The target was a DUF177 domain-containing protein from unclassified Eubacteriales, and the sequence used may represent one domain of it. Its binding site combined methionine-rich and aromatic surfaces with acidic strand and loop residues.

Target sequence: MIINISDLMKRSNVDSINIDFEDKIDIIEICGKIIKILEPIKVTGIITTDGEIANFIGEATLKFQTECDRCINDYVSTFIMKMEEKFTNDSYSDDETEYYQMNDNKIDFTPVINHNLHMSMPMKFLCSEDCKGIINRGEIDTNEFSPFAKLNKMFKNQGGR

Starting design, an 88-residue helical minibinder: SAEIQKYLMRLKLLYDFVDLMKDRGRETISIKEIRDAEREIFRGPLAEVAEKILDEYEDDEELSFDDAYELIQEIRTRFMRKHFREMQ

A model of the two together, with the target as the first chain:
């Protein structure tokens, strides 16, 4: 979705722009896991400016389907993602602060939403908070062939847990 | 991209390590323990971001697990903002 904010950036009597749109992103991959986005993502919020930088504060709501990490069943859930992002027409960037580039006061939100999904979506997907599946903690635990084997030896030797 | 997913997998490994320590019944985890874990798991620019963030703490500082997960999320966010921009 492309949003034109020229009135905000150019007119002193425009204090903010309300954002309410839907954006179509069908699939995202997180750590090799495929997340299907079942409906257009709903994006709401406000854009303000200090005269040079536009600031978006809002949230995105999506309905997704994926496989539960414990019971392996497909499930559907909702993810609500808080967003705060900055935009500039300039072609430079700060080393420590990321700006998205605008094109003539036009913001393409699709890459912004994609970035936020990769930064914010869970790294563990459970069909419910208390899903146990058949595998509980410890059944695929810290044996010497696991990726944690070396770390477990370090903590065992120090009397750690 | 495949490169980004590789780093996300390493972040997940650190997350899973912290989750394992919590499941063993501990109430806290130290910055030193997180640093030792990330040094075994992280590589390249992800390791650099992690070390920079961890250097803001004392090694003997103890975190709740909620704060430890938030620390991992801060590493993820700072890394993704720097590297995802470069891949656009």
């Amino acid at each position: 979705m492309i949003i034109n904010i020229s009135d905000l950036m150019k007119r002193s009597n425009v204090d903010s722009i309300n954002i309410d749109f839907e954006d179509k992103i069908d699939i995202i991959e997180i750590c090799g896991k495929i997340i299907k986005i079942l409906e257009p993502i709903k994006v709401t919020g406000i854009i303000t400016t200090d005269g040079e930088i536009a600031n978006f504060i809002g949230e995105a709501t999506l309905k997704f389907q994926t496989e539960c990490d414990r019971c392996i069943n497909d499930y559907v859930s909702t993810f609500i993602m808080k967003m705060e992002e900055k935009f500039t027409n300039d072609s430079y960037s700060d080393d420590e602060t990321e700006y998205y580039q605008m094109n003539d006061n036009k913001i393409d939100f699709t890459p912004v939403i994609n970035h936020n999904l990769h930064m914010s979506m869970p790294m563990k997907f459970l069909c419910s908070e208390d899903c146990k599946g058949i595998i509980n903690r410890g059944e695929i635990d810290t044996n010497e062939f696991s990726p944690f084997a070396k770390l477990n030896k370090m903590f065992k030797n120090q009397g750690g847990r | 991209s495949a490169e980004i997913q590789k780093y996300l997998m390493r972040l997940k490994l650190l997350y899973d390590f912290v989750d394992l320590m919590k499941d063993r019944g501990r109430e806290t985890i130290s910055i030193k323990e997180i640093r030792d874990a990330e040094r075994e798991i992280f590589r390249g620019p992800l390791a650099e971001v992690a070390e920079k963030i961890l250097d803001e703490y004392e090694d003997d500082e103890e975190l709740s697990f909620d704060d430890a997960y938030e620390l991992i999320q801060e590493i993820r966010t700072r890394f993704m903002r720097k590297h995802f921009r470069e891949m656009q």

All structures and binding changes described here were predicted by computation, and none was observed experimentally. Each mutant was compared with the parent, meaning the best design at that point. Replacements were always in the binder, and the partners they touched belonged to the target.

## Mutant 1

Three replacements were made in helix 1: p.Gln5Asn, p.Leu13Arg and p.Leu20Phe. Gln5 had packed on target Glu29 and hydrogen-bonded to the backbone of Glu29 and Cys31. Leu13 had rested on Pro147, and Leu20 had grazed Phe148.

The mutant was predicted to associate more readily and became the parent. Asn5 hydrogen-bonded to Glu29, Arg13 only brushed Phe148, and Phe20 packed against Ser146, Phe148 and Asn152. The larger ring may have covered this surface better, but no replacement could be credited individually.

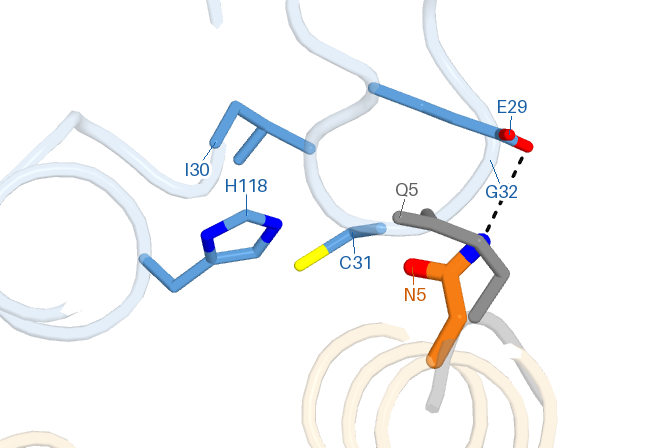
Close-up of p.Gln5Asn (old side chain gray, new one orange) with target Glu29, Ile30, Cys31, Gly32 and His118 in blue. Throughout, dashed lines are the polar contacts of just the one model drawn; a bond that most other predictions lack is treated as absent in the text.

## Mutant 2

The replacement p.Lys12His altered a helix 1 lysine that packed on target Cys31 and Met123 and hydrogen-bonded to the Met123 backbone.

With histidine, the modelled complex was about as stable as before, and the parent was retained. His12 lost Cys31 but kept its packing and hydrogen bond with Met123, which perhaps sufficed.

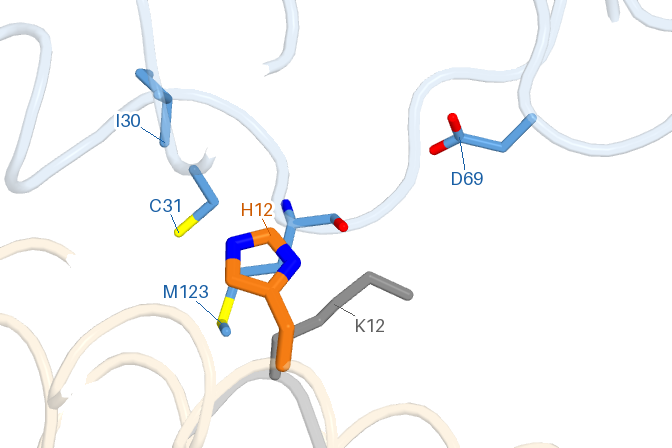
p.Lys12His beside target Ile30, Cys31, Asp69 and Met123.

## Mutant 3

This mutant combined p.Tyr15Leu and p.Arg24Val in helix 1 with p.Arg81Ile in helix 4. Tyr15 had lain against target Met123 and Lys124, and Arg24 had hydrogen-bonded to Asn143. Arg81 had formed a salt bridge with Glu85 while packing on Glu98 and Met119.

The predicted outcome for binding was a large decline, and the mutant was discarded. It could not be placed reliably on the target. Aliphatic side chains cannot supply the arginines' polar interactions, a plausible but unisolated cause.

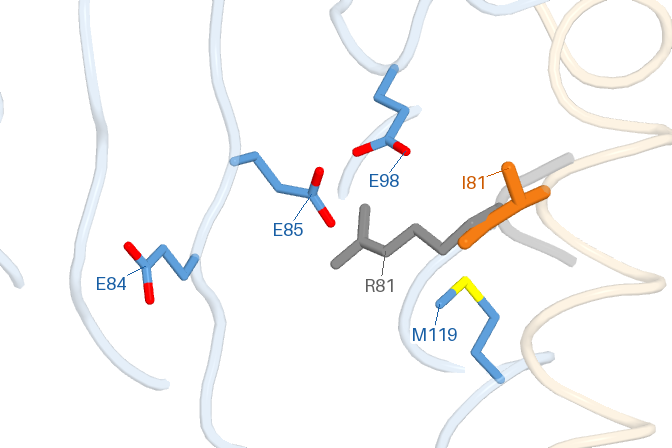
p.Arg81Ile with target Glu84, Glu85, Glu98 and Met119.

## Mutant 4

Next, p.Arg81Leu was introduced alone, at the arginine that paired with target Glu85 and leaned on Glu98 and Met119.

Carrying it, the design was expected to be a far weaker binder, so the parent stood. Leu81 still packed on Glu98 and Met119 but could not form the salt bridge, suggesting that this acidic patch needed a positive charge.

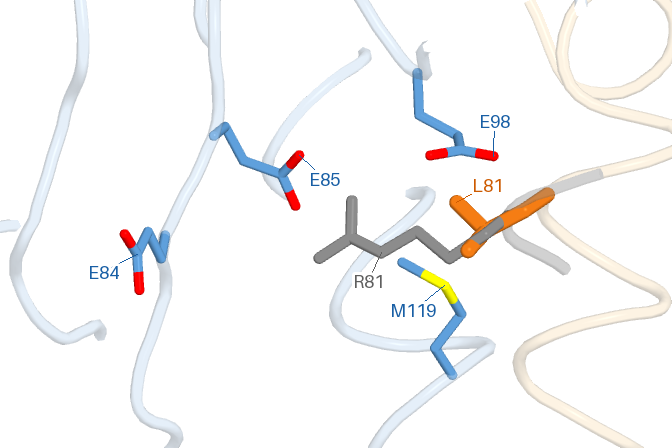
p.Arg81Leu with target Glu84, Glu85, Glu98 and Met119.

## Mutant 5

In helix 1, p.Asp19Asn replaced an aspartate that packed and formed a salt bridge with target Lys124.

The mutant was predicted to associate less readily and was not kept. Asn19 made only marginal contact with Lys124. Because asparagine is similar in size but neutral, the lost charge was the likely cause.

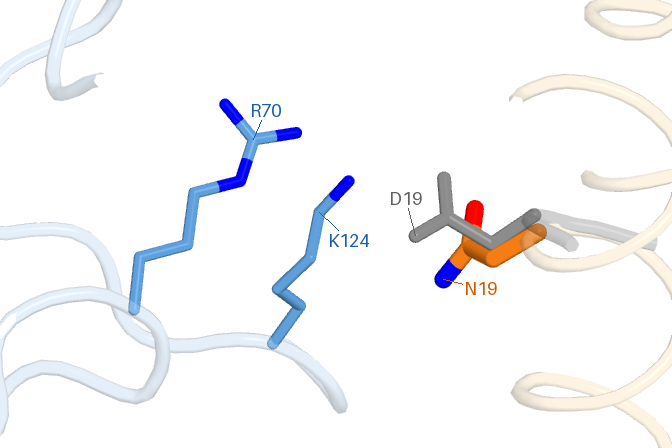
p.Asp19Asn near target Arg70 and Lys124.

## Mutant 6

The replacements were p.Asn5Lys, p.Glu33Tyr and p.Arg76Phe. Asn5 had hydrogen-bonded to target Glu29, while Glu33, in helix 2, had packed on Phe155 and paired with Arg161. Arg76, in helix 4, had hydrogen-bonded to the backbone of His118, Met119 and Met121 and packed on Met119 and Met123.

With these changes, the complex was computed to be far less stable, and they were dropped. No dependable binding arrangement emerged. Phenylalanine cannot donate the hydrogen bonds of Arg76, although the other replacements may also have contributed.

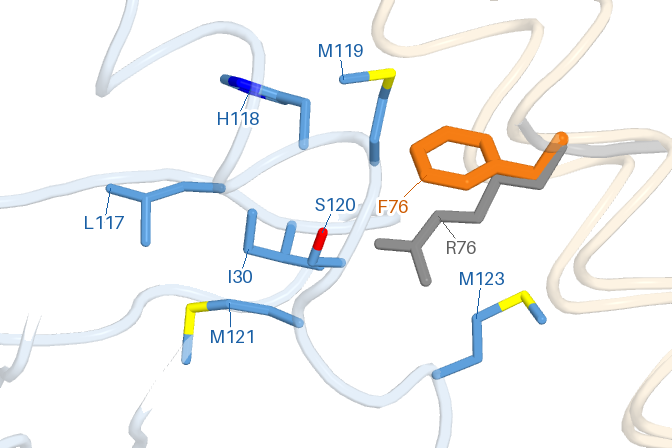
p.Arg76Phe, overlaid on the parent's pose, with target Ile30, Leu117 to Met121, and Met123.

## Mutant 7

The single replacement p.Arg76His altered the same arginine, which bonded to the target backbone at His118, Met119 and Met121.

Predicted binding declined sharply, and the parent was unchanged. His76 still packed on Met119 and Met123 but hydrogen-bonded only to His118. New contacts elsewhere, including a salt bridge from binder Asp16 to target Lys124, did not compensate. The shorter histidine probably could not span the backbone carbonyls as arginine's guanidinium group had.

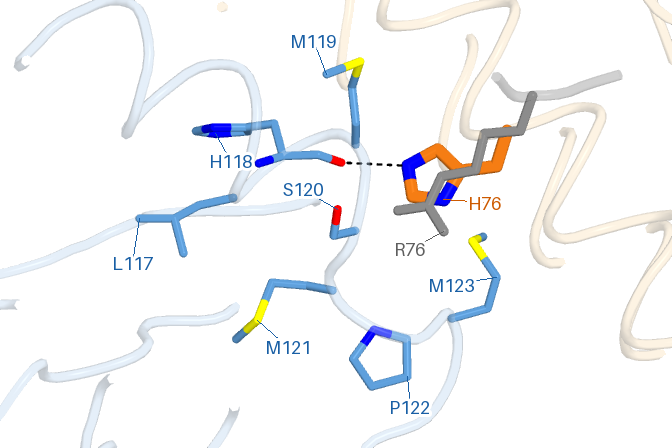
p.Arg76His against target residues Leu117 to Met123.

## Mutant 8

In helix 4, p.His83Leu replaced a residue with no persistent target contact.

The design carrying it was predicted to be a stronger binder and became the parent. Leu83 also made no lasting contact. However, binder Ile4, Asn5 and Leu8 gained packing on target His118, Glu29 and Cys31, respectively, while binder Asp19 lost packing on Lys124 and Met87 on His118. Leucine favors helices and may have adjusted how the binder's helices sat, an indirect effect that the contacts could not establish.

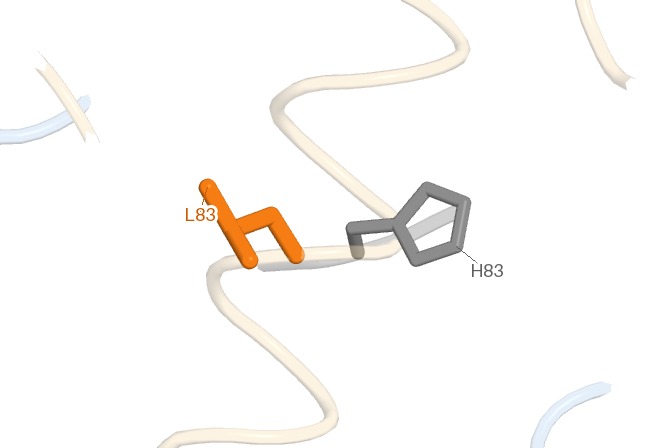
p.His83Leu, with no target residue near enough to be drawn.

## Mutant 9

The replacement p.Glu33Trp changed a helix 2 glutamate that, in this parent, packed on target Phe155.

The mutant was predicted to associate about as readily as the parent, which was retained. Trp33 kept the Phe155 contact and reached Gly160, but the extra surface apparently offered no net benefit.

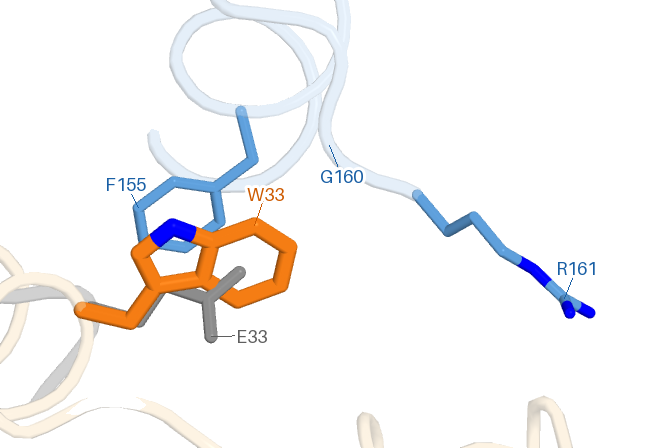
p.Glu33Trp with target Phe155, Gly160 and Arg161.

## Mutant 10

This mutant carried p.Tyr15Trp, p.Phe84Leu and p.Gln88Glu. Tyr15 had packed on target Met123 and Lys124, and Phe84, in helix 4, on His115, His118 and Met119. The terminal Gln88 had lightly touched Tyr99, Tyr100 and Gln101.

With all three, the modelled complex was much less stable, and the mutant was set aside. Trp15 retained only Met123 and Leu84 only His115, on which Glu88 now packed and formed a hydrogen bond. Reduced coverage of His118 and Met119 was a possible cause, though Phe84 was not tested alone.

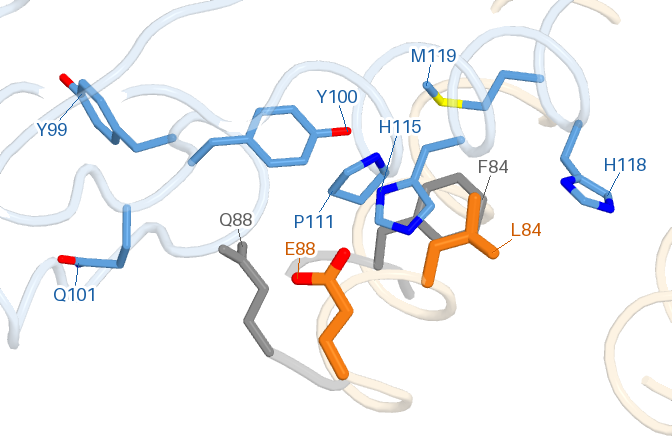
p.Phe84Leu and p.Gln88Glu with target Tyr99 to Gln101, Pro111, His115, His118 and Met119.

## Mutant 11

With p.Arg81Phe, an aromatic ring replaced the arginine that paired with target Glu85 and packed on Glu98 and Met119.

The computed result was a large decline in binding, so the parent remained. Phe81 packed on Glu98, Met119 and additionally Tyr100, while binder Tyr15 lost its packing on Lys124. As with leucine, nonpolar contact did not appear to substitute for the salt bridge.

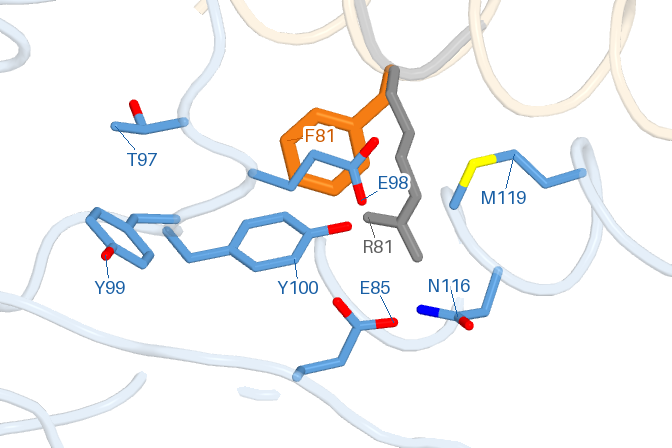
p.Arg81Phe among target Glu85, Thr97 to Tyr100, Asn116 and Met119.

## Mutant 12

Helix 2 received p.Lys32Tyr, p.Glu33Trp and p.Glu40Leu. Lys32 had grazed target Gln158, and Glu33 had rested on Phe155. Glu40 had packed on Lys150 and Leu151 and formed a salt bridge with Lys150.

This design was expected to be a far weaker binder and was discarded. Its position on the target was unresolved. Since p.Glu33Trp alone had been tolerated, suspicion fell on the lost Glu40 charge, on Tyr32, or on the combination.

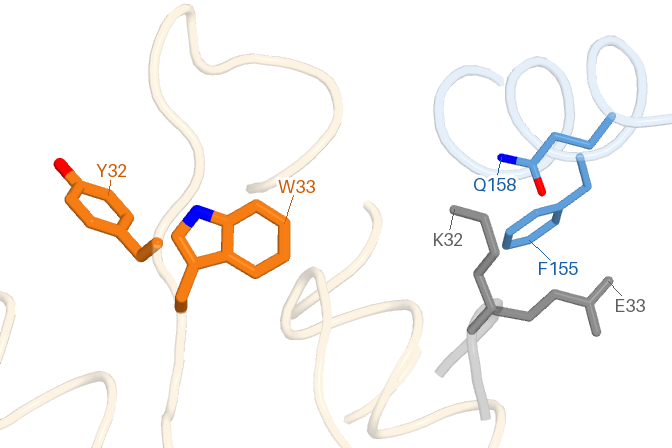
p.Lys32Tyr and p.Glu33Trp, overlaid on the parent's pose, with target Phe155 and Gln158.

## Mutant 13

The replacements were p.Leu11Ala, p.Glu40Ile and p.Arg81Ala. Leu11, in helix 1, had just reached target Met123, while Glu40 and Arg81 had formed salt bridges with Lys150 and Glu85, respectively.

The mutant was predicted to associate far less readily and was not pursued. No reliable complex was obtained. The earlier single mutants suggested that losing Arg81 could account for this, leaving the roles of Leu11 and Glu40 unsettled.

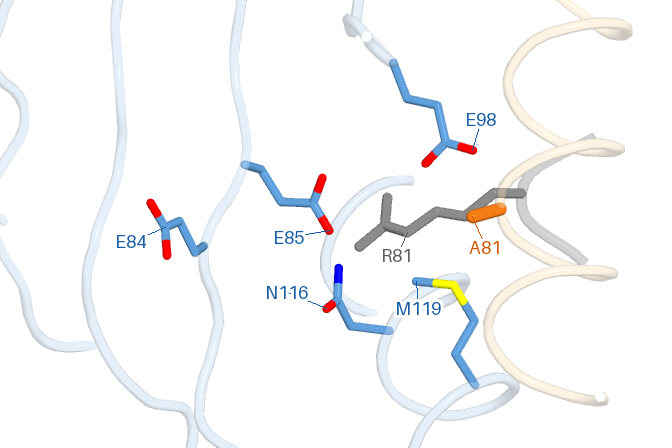
p.Arg81Ala with target Glu84, Glu85, Glu98, Asn116 and Met119.

## Mutant 14

In helix 1, p.Tyr15Gln replaced the tyrosine lying against target Met123 and Lys124.

With glutamine, the complex was predicted to be more stable, and this mutant became the parent. Gln15 packed only on Met123. Binder Leu11 gained packing on that methionine, while Lys12 lost its hydrogen bond to it. The same shifts had occurred in mutant 10, so they did not explain the gain. A smaller, flexible polar side chain may simply have fitted better.

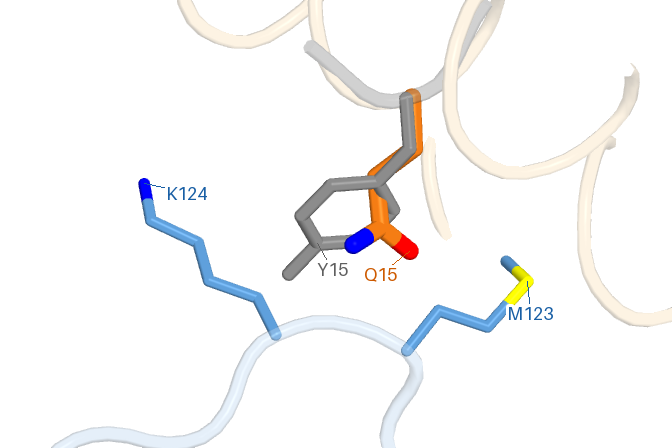
p.Tyr15Gln with target Met123 and Lys124.

## Mutant 15

The replacement p.Phe20Ile removed the helix 1 ring that packed on target Ser146, Phe148 and Asn152.

Predicted binding was essentially unchanged, and the parent was kept. Ile20 packed on Phe155 instead. Binder Asp16 and Phe17 lost contact with Phe148, and Arg24 lost its hydrogen bond to Asn143. This region apparently allowed more than one hydrophobic arrangement.

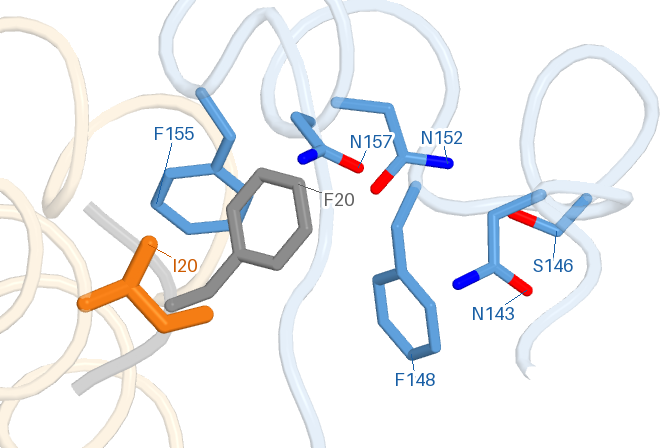
p.Phe20Ile with target Asn143, Ser146, Phe148, Asn152, Phe155 and Asn157.

## Mutant 16

This mutant combined p.Ile4His and p.Phe17Leu in helix 1 with p.Arg26Gln in the following loop. Ile4 had packed on target His118, and Phe17 on Phe148, Leu151 and Phe155. Arg26 had skimmed Gly159 and Arg161.

The design was predicted to be a weaker binder and was not adopted. His4 packed on and hydrogen-bonded to His118, Leu17 kept the same partners, and Gln26 made no lasting contact. Binder Phe20, Arg24 and Asp36 lost contacts with target Phe148, Asn143 and Met154, respectively. The smaller leucine may have loosened this cluster, but its effect was not isolated.

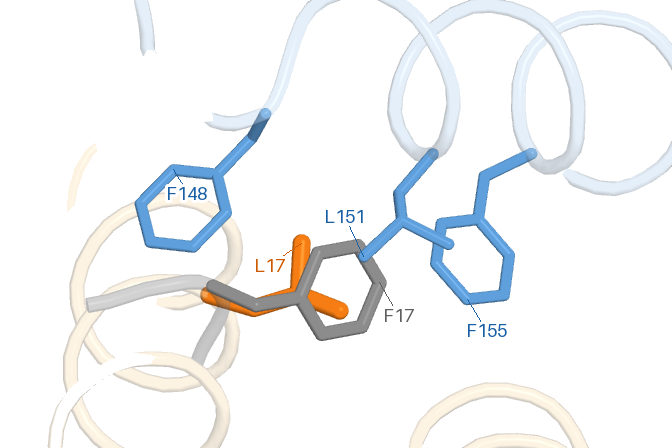
p.Phe17Leu against target Phe148, Leu151 and Phe155.

## Mutant 17

The replacement p.Arg81Leu was revisited in a parent now containing Gln15 and Leu83. Arg81 still paired with target Glu85 and packed on Glu98 and Met119.

The mutant was predicted to associate far less readily and was discarded. The binder adopted a different pose, in which Leu81 had no stable target contact, suggesting that the arginine also helped to orient it.

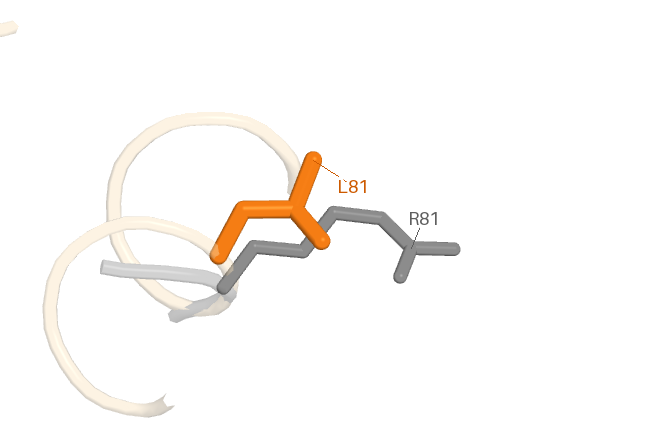
p.Arg81Leu, with the parent overlaid on the mutant's pose and no target residue near enough to be drawn.

## Final design and target preferences

The best design was mutant 14, which carried p.Gln5Asn, p.Leu13Arg, p.Tyr15Gln, p.Leu20Phe and p.His83Leu. It was predicted to bind far better than the starting design, with a confidently modelled interface.

Final sequence: SAEINKYLMRLKRLQDFVDFMKDRGRETISIKEIRDAEREIFRGPLAEVAEKILDEYEDDEELSFDDAYELIQEIRTRFMRKLFREMQ

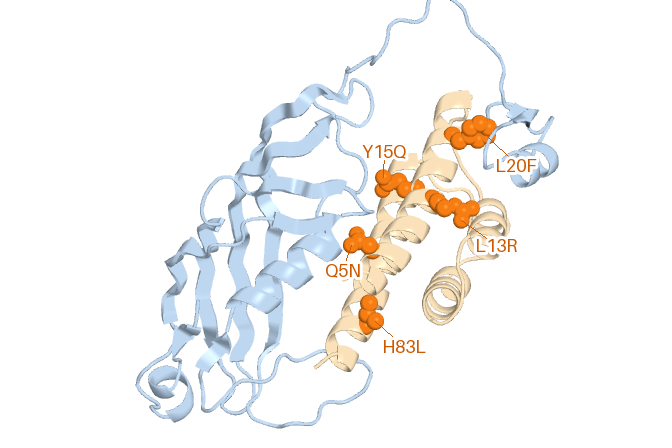
The final complex, with the target pale blue, the binder pale orange and side chains differing from the start as orange spheres.

The predictions most clearly favored two arginines in binder helix 4: Arg76, bonding to the target backbone at His118, Met119 and Met121, and Arg81, pairing with target Glu85. They also favored an acidic residue at binder position 19, opposite target Lys124. Shortening Arg76 to histidine, making position 81 nonpolar and neutralizing Asp19 were all disfavored, even where packing survived.

Around these anchors, the predictions preferred glutamine to tyrosine at binder position 15 and leucine to histidine at position 83. Position 20 accepted phenylalanine or isoleucine, position 12 lysine or histidine, and position 33 glutamate or tryptophan. More tentatively, since they were changed only in combinations, the predictions favored keeping binder Phe17 against target Phe148, Leu151 and Phe155, binder Phe84 against target His115, His118 and Met119, and binder Glu40 opposite target Lys150.